An arginine with acidic residues just before it along a helix is the landmark of this site on the target, an ABM domain-containing protein from Microbacteriaceae. Nearby lie a hydrophobic helical stretch and several strand residues. The binder is a nanobody of 118 residues. Every structure and outcome here is a computer prediction, not a measurement.

Target sequence: MGGAPLIAKMVLLTVRDDRRNELLALLEATRVASTREPGTLQWQLHDDSDDPTTLALYESFLNENAVEEHDRSAAAIALVAAFDDCLAAPPIVHLLHTRQTGT

Starting nanobody: QVQLVESGGGLVQAGGSLRLSCAASGSIYSIEVMGWYRQAPGKERELVAAITTRSDDAYYADSVKGRFTISRDNAKNTVYLQMNSLKPEDTAVYYCAAINFRILKLYWGQGTQVTVSS

Predicted complex (target, then binder):
Amino acid sequence: MGGAPLIAKMVLLTVRDDRRNELLALLEATRVASTREPGTLQWQLHDDSDDPTTLALYESFLNENAVEEHDRSAAAIALVAAFDDCLAAPPIVHLLHTRQTGT
Amino acid sequence: QVQLVESGGGLVQAGGSLRLSCAASGSIYSIEVMGWYRQAPGKERELVAAITTRSDDAYYADSVKGRFTISRDNAKNTVYLQMNSLKPEDTAVYYCAAINFRILKLYWGQGTQVTVSS
Repeated sequence: MGGAPLIAKMVLLTVRDDRRNELLALLEATRVASTREPGTLQWQLHDDSDDPTTLALYESFLNENAVEEHDRSAAAIALVAAFDDCLAAPPIVHLLHTRQTGT
Repeated sequence: QVQLVESGGGLVQAGGSLRLSCAASGSIYSIEVMGWYRQAPGKERELVAAITTRSDDAYYADSVKGRFTISRDNAKNTVYLQMNSLKPEDTAVYYCAAINFRILKLYWGQGTQVTVSS
């Protein structure tokens, strides 16, 4: 069996203006925690070039166990628990498998 | 839609024990973390304990370590909080919570009152 595709998430967050700094602090704590997780391969936060209320998060993981390790972290739990208070709309989430490309 | 039903709250004297239960129903397949939050009057809601539904790893706030134990029953999709050596500062409404990390959604129960008298 060849390697399984990586698991990825693309997340769009529409952030309340009056709670943006609080959410950014929780996002940064989760990013820092992810750097210590060997199965979390990418955890990248992006500003939307056209919409200042939108943040985009790209995550990639080696496998399902890596996703579970990340999701059970205290930082990830605290981040998700803040969404009802800090977001203006529910997060938009796309669960993805990385497309294989030729070489 | 996930529904969470708490039970087991009540009035107890300091030093006593209570056991809270939370049964989850509905679209529970993707619930990966369940836990307990509490909110005392005039304070922010705070995480007390959490447990993963696949590996039963548990997390505790420092203020409750050694006194509270979270556990769950996989077959019933029910989470328990055993609260021992209760103190007046544990007085709060206790809320069950469940997290669906596939859609990044947290679900809340309606809460159960715990009152610890001195």

Residues are numbered sequentially along each chain, without an antibody numbering scheme. In the starting model, the binder's CDR2 loop meets the target's Glu68 and Arg72, while CDR3 covers the target's helical Ile77, Val80 and Ala81 and reaches its strands. Each variant carries one or more binder mutations and is compared with the incumbent, the best design so far.

After Arg102 to Asn and Lys105 to Asp, both in CDR3, how well does the nanobody bind? Probably less well than before. Arg102 rests against the target's Leu95, and Lys105 lies at the edge of contact with the target's Val80 and Asp84. The variant cannot be placed reliably on the target. Aspartate near Asp84 could be repelled, and asparagine may be too short to reach Leu95, but the two effects cannot be separated.

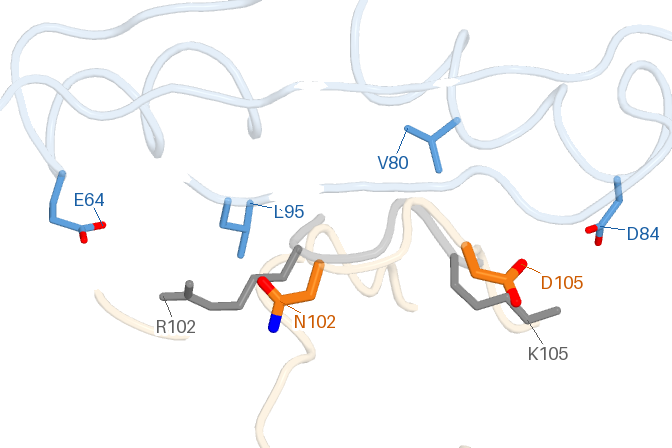
Arg102 to Asn and Lys105 to Asp, with old side chains in gray, new ones in orange and the target's Glu64, Val80, Asp84 and Leu95 in blue. Dashes in these pictures mark polar contacts in a single prediction; the text follows the consensus of the predictions, so the two can differ.

Would you expect Ile103 to Tyr to destabilise the complex? Yes, it is likely destabilised. This CDR3 isoleucine only grazes the target's Pro91 and Val93, and with tyrosine the binding arrangement becomes uncertain. So little contact does not explain the loss, though the residue may help shape the loop.

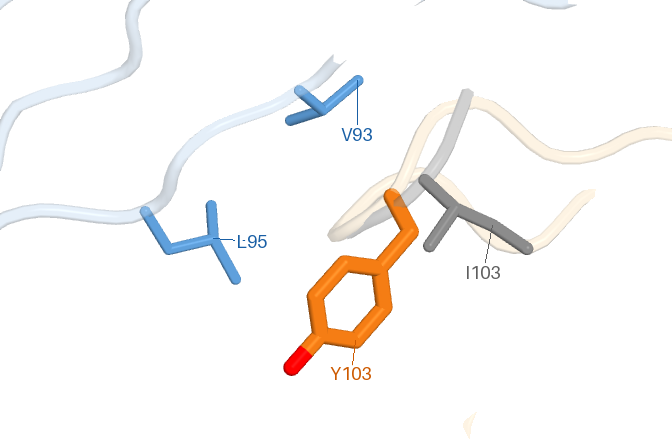
Ile103 to Tyr, with the target's Val93 and Leu95.

How would Thr52 to Ile, in CDR2, change the interaction? It is predicted to weaken it. Thr52 sits against the target's Arg72, and the variant has no trustworthy bound structure. Isoleucine replaces a hydroxyl with extra hydrocarbon, which plausibly suits this charged patch poorly.

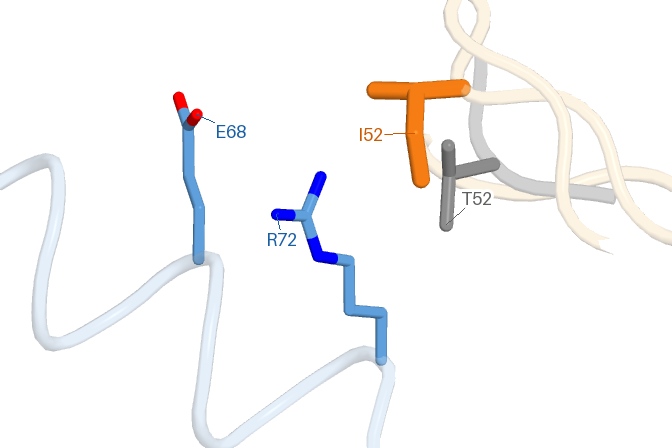
Thr52 to Ile, with the target's Glu68 and Arg72.

After Leu106 to Met, in CDR3, how does binding compare? It is probably better than before. Both side chains lie against the target's Ala81, so no new partner accounts for the gain. Unbranched, flexible methionine may simply settle more comfortably on the helix. The variant becomes the incumbent and Met106 is carried forward.

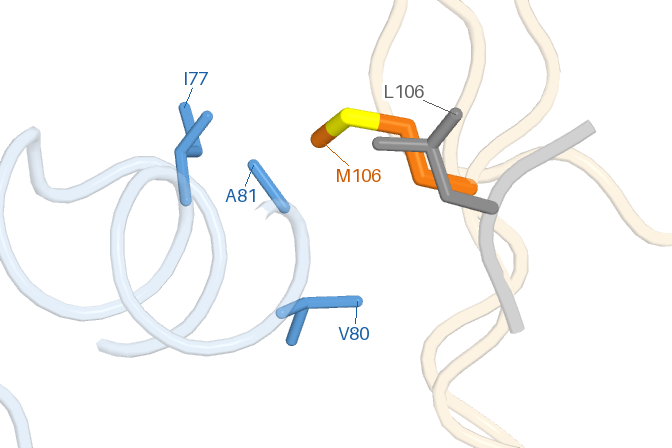
Leu106 to Met, with the target's Ile77, Val80 and Ala81.

Would Ile99 to Phe destabilise the complex? Yes, and the predicted loss is large. Ile99, in CDR3, nestles against the target's Ile77 and Val80, whereas the phenylalanine variant finds no dependable placement. Both residues are hydrophobic, which suggests that shape matters here and that a rigid ring does not fit.

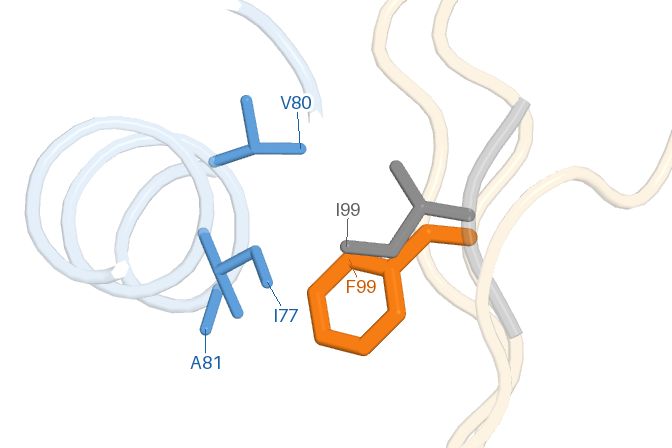
Ile99 to Phe, with the target's Ile77, Val80 and Ala81.

What would Arg54 to Val together with Ile99 to Thr do to the interaction? They are expected to weaken it greatly. In CDR2, Arg54 forms a salt bridge with the target's Glu68 and a hydrogen bond with its Asn65, neither of which a valine side chain can offer. Threonine at 99 would bring a hydroxyl to the target's nonpolar Ile77 and Val80. The bound geometry is unresolved, and either mutation could be responsible.

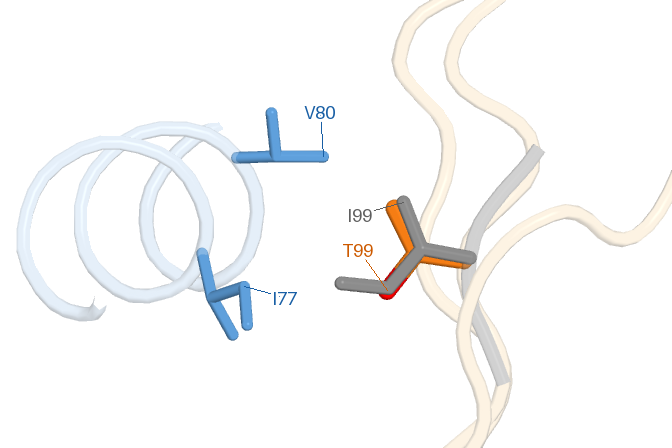
Ile99 to Thr, one of this variant's two mutations, with the target's Ile77 and Val80.

After Ile103 to Leu, how well does the nanobody bind? Probably less well than the incumbent. Leucine skims the target's Pro91 and Val93 just as isoleucine does, so the contacts offer no explanation. Since tyrosine also loses here, isoleucine's branching close to the backbone may support the conformation of CDR3.

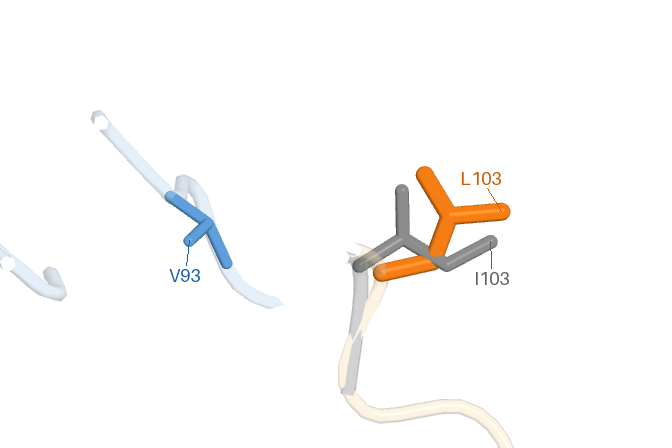
Ile103 to Leu, with the target's Val93.

Would you expect Arg54 to Gln with Leu104 to Phe to destabilise the complex? Yes, it is likely much less stable. Glutamine can form hydrogen bonds but lacks the charge that Arg54 pairs with the target's Glu68. Leu104, in CDR3, occupies a hydrophobic patch formed by the target's Val11, Phe83, Pro91 and Val93. With no reliable model of the new complex, the loss cannot be assigned, although both variants lacking Arg54 fare badly.

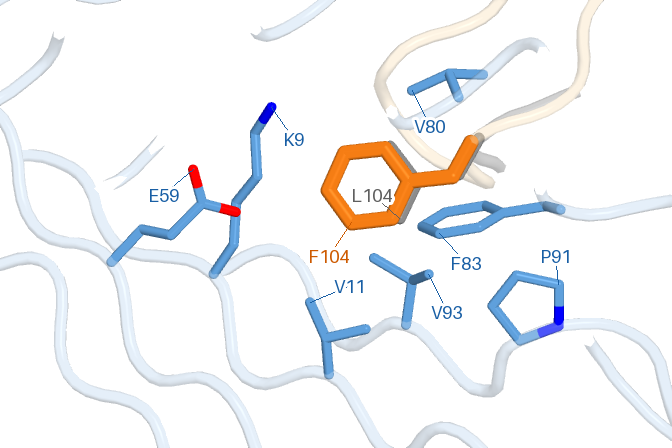
Leu104 to Phe, one of this variant's two mutations, with target residues including Val11, Phe83, Pro91 and Val93.

How would Phe101 to Tyr, in CDR3, change the interaction? It is predicted to strengthen it greatly. Phenylalanine lies against the target's Asp71, Ala76 and Val80. Tyrosine gives up Ala76, keeps the others and hydrogen-bonds to the backbone of Asp71. Elsewhere, the binder's Val33 in CDR1 gains contact with that same aspartate, and its Met106 reaches the target's Ile77 and Val80. The added hydroxyl seems to anchor the ring and help the neighbouring residues seat. Tyr101 joins Met106 in the new incumbent.

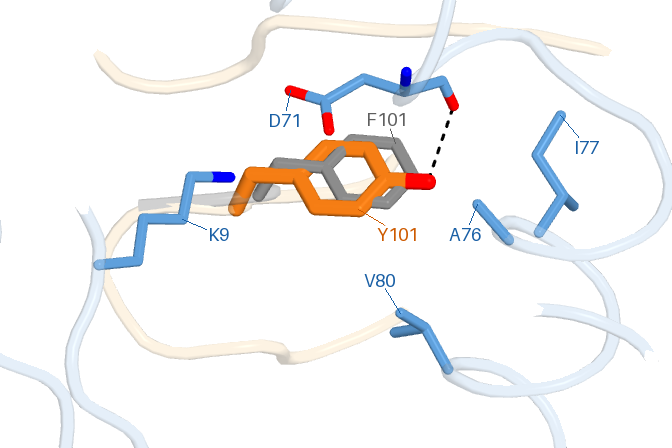
Phe101 to Tyr, with target residues including Asp71, Ala76 and Val80.

After Met106 to Gln, how well does the nanobody bind? Probably far less well. Methionine now spans the target's Ile77, Val80 and Ala81. Glutamine keeps only Ala81, despite forming a hydrogen bond to its backbone, and the binder's Val33 loses the target's Asp71. The two side chains are similar in length, so a polar amide appears to be a poor exchange for hydrophobic coverage.

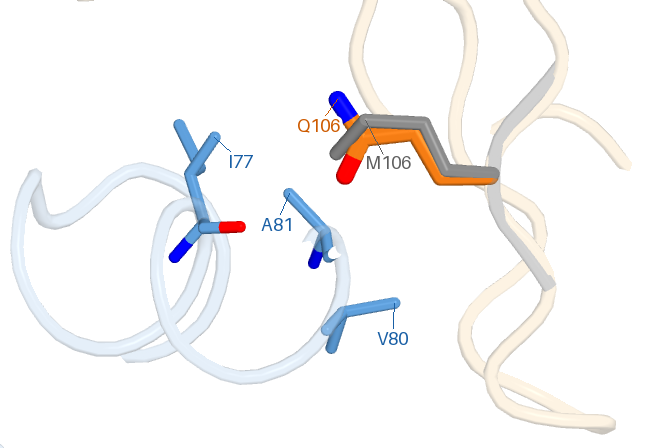
Met106 to Gln, with the target's Ile77, Val80 and Ala81.

Would Asp57 to Asn, in CDR2, destabilise the complex? No, its stability likely stays about the same. The salt bridge with the target's Arg72 gives way to a hydrogen bond. The binder's Thr52 gains a hydrogen bond to the target's Glu68, while Met106 slips off the target's Val80. A neutral polar partner seems sufficient for this arginine, but with no clear gain the incumbent keeps Asp57.

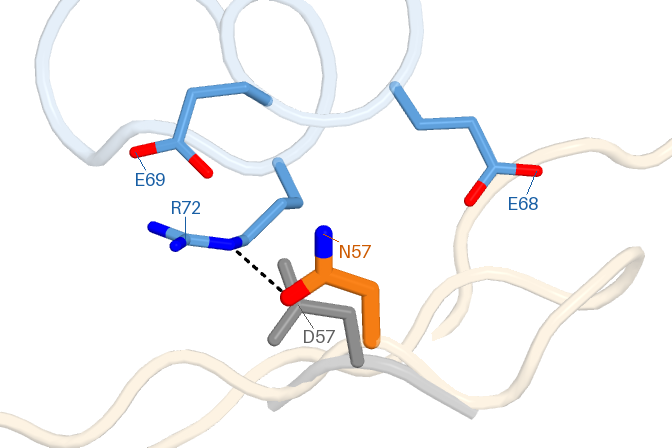
Asp57 to Asn, with the target's Glu68, Glu69 and Arg72.

How would Asp57 to Asn combined with Leu104 to Tyr change the interaction? It likely would change it little. Asn57 again hydrogen-bonds to the target's Arg72, with the same shifts at the binder's Thr52 and Met106. Tyr104 retains leucine's hydrophobic partners, adds the target's Val80 and hydrogen-bonds to its Glu59. Because Asn57 alone is also about neutral, the tyrosine appears tolerated here without a clear benefit from its extra contacts. Neither mutation is adopted from this variant.

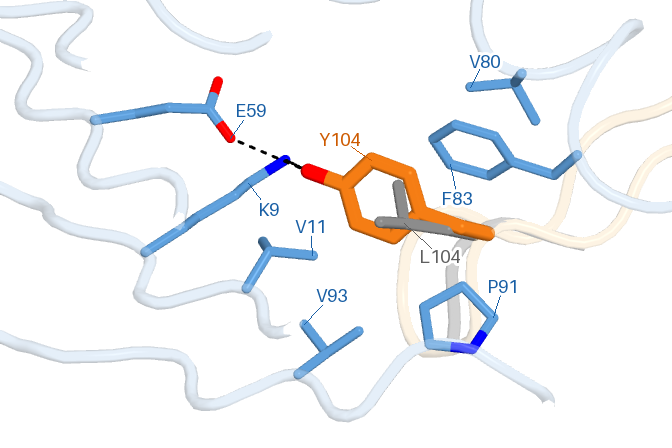
Leu104 to Tyr, made alongside Asp57 to Asn, with target residues including Val11, Glu59, Val80 and Phe83.

After Tyr101 to Trp, how does binding compare? It is probably far weaker. Tryptophan touches the target's Ala76 and Ile77 as well as Asp71 and Val80, but the hydrogen bond to the Asp71 backbone is gone. The binder's Val33, Thr52 and Met106 also lose contact with the target's Arg72, Glu68 and Val80, respectively. The larger ring may win contacts for itself by pushing its neighbours away.

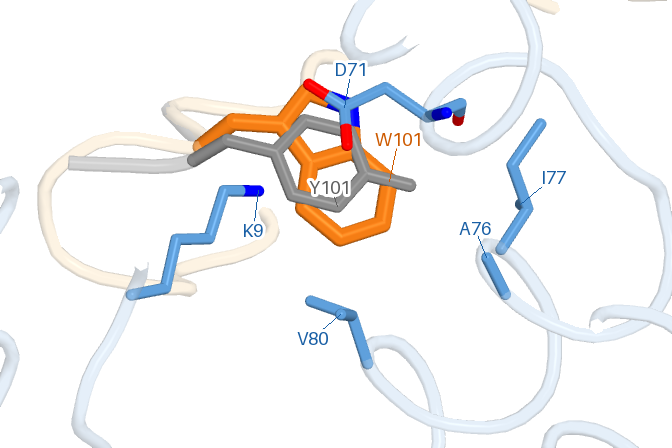
Tyr101 to Trp, with target residues including Asp71, Ala76, Ile77 and Val80.

Would you expect Ile99 to Trp to destabilise the complex? Yes, it is likely destabilised severely. In the incumbent, Ile99 leans on the target's Ile77, and with tryptophan no convincing bound arrangement emerges. This echoes the phenylalanine variant and suggests there is too little room for an aromatic ring.

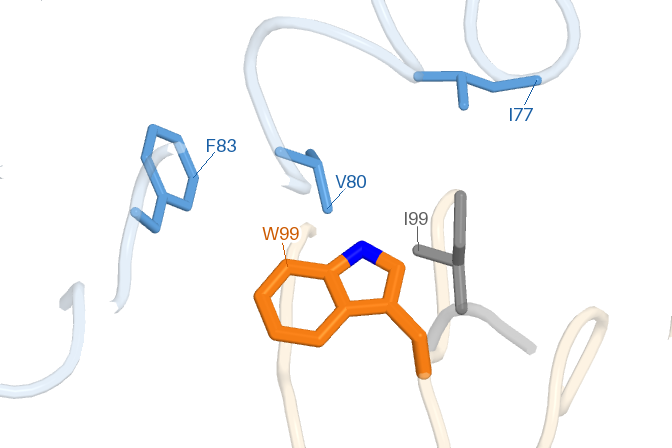
Ile99 to Trp, with the target's Ile77, Val80 and Phe83.

What would Tyr101 to Ser with Arg102 to Lys do to the interaction? They are expected to weaken it. Serine hydrogen-bonds to the target's Asp71 but lacks the ring that lay against that residue and Val80, and the binder's Met106 loses Val80 too. Lysine preserves arginine's contact with the target's Leu95. The missing ring is the more visible cause, though neither mutation is tested alone.

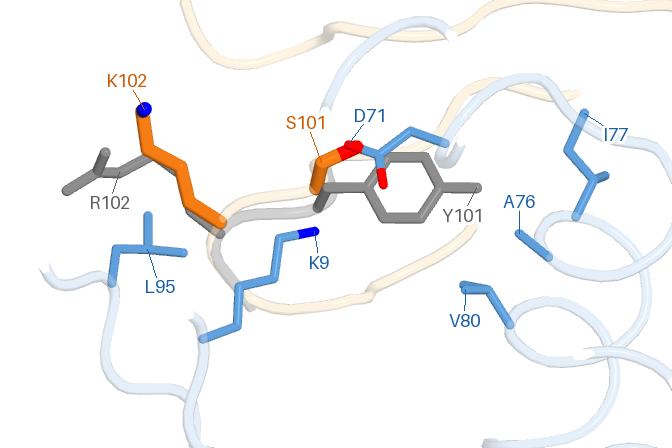
Tyr101 to Ser and Arg102 to Lys, with target residues including Asp71, Val80 and Leu95.

After Thr52 to Tyr, how well does the nanobody bind? Probably much less well. Threonine fits against the target's Glu68 and Arg72, while tyrosine keeps only Glu68. The binder's Val33 loses the target's Asp71 and Arg72, and its Arg54 loses the hydrogen bond to the target's Asn65. Together with the isoleucine result, this suggests that position 52 must stay small, and that a hydroxyl on a bulky side chain is no substitute.

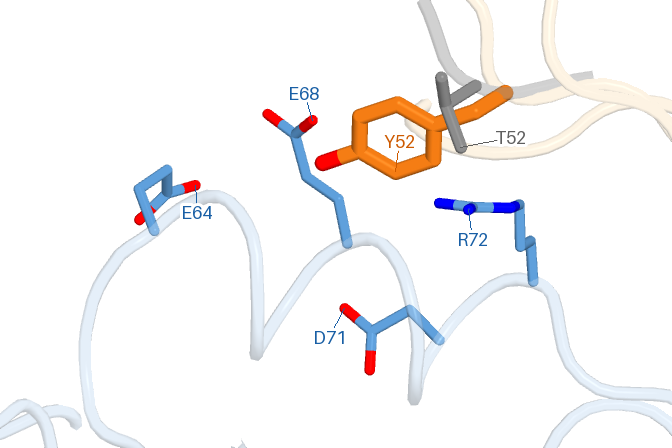
Thr52 to Tyr, with the target's Glu64, Glu68, Asp71 and Arg72.

Would Ala58 to Thr, in CDR2, with Leu104 to Tyr destabilise the complex? No, it is likely stabilised. Ala58 hardly reaches the target's Arg72, whereas Thr58 hydrogen-bonds to it through the backbone. Tyr104 keeps leucine's hydrophobic patch, adds contact with the target's Lys9 and Val80, and hydrogen-bonds to Lys9 and Glu59. The binder's Thr52 and the backbone of its Arg54 gain hydrogen bonds to the target's Glu68, and Arg54 also meets the target's Glu64. Tyr104 brings no clear gain alongside Asn57, and Thr58 is never tested alone, so the credit belongs to the pair. Both are carried forward.

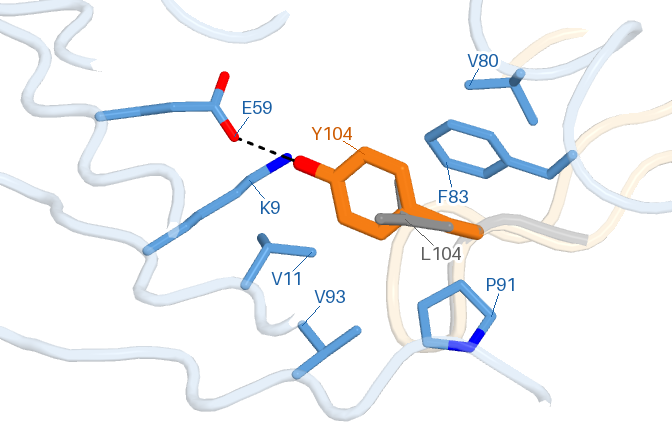
Leu104 to Tyr, made alongside Ala58 to Thr, with target residues including Lys9, Val11, Glu59 and Phe83.

This variant is the best overall. It carries Ala58 to Thr, Phe101 to Tyr, Leu104 to Tyr and Leu106 to Met, and is predicted to bind far better than the start, with a confidently modelled interface.

Final nanobody: QVQLVESGGGLVQAGGSLRLSCAASGSIYSIEVMGWYRQAPGKERELVAAITTRSDDTYYADSVKGRFTISRDNAKNTVYLQMNSLKPEDTAVYYCAAINYRIYKMYWGQGTQVTVSS

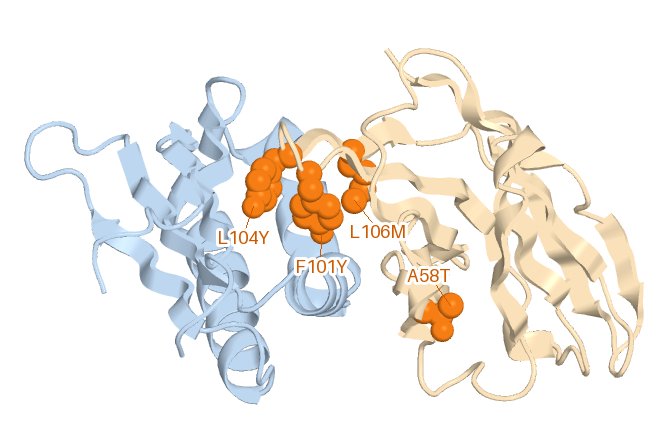
The final complex, with the target in pale blue, the binder in pale orange and the side chains that differ from the start as orange spheres.

Against the target's charged helix, the predictions favor a compact, polar CDR2. That means a small threonine at 52, arginine at 54 and serine at 55 facing the target's Glu68, with aspartate or asparagine at 57 and the backbone of Thr58 meeting its Arg72. The clearest gain comes from tyrosine at binder position 101, whose ring covers the target's Val80 while its hydroxyl is suited to reaching the Asp71 backbone.

On the target's Ile77, Val80 and Ala81, the predictions favor nonaromatic hydrophobic side chains, with isoleucine at binder position 99 and methionine at 106. Position 104 takes leucine or, in the best design, tyrosine, which covers the hydrophobic patch and reaches the target's Lys9 and Glu59. Ile103 is worth keeping despite its scant contact, as is Lys105, which ends up in a salt bridge with the target's Asp84. The changes to avoid are extra bulk at 52, aromatic rings at 99, tryptophan at 101, a polar amide at 106 and, on the less direct evidence of paired mutations, the loss of Arg54 or of the ring at 101.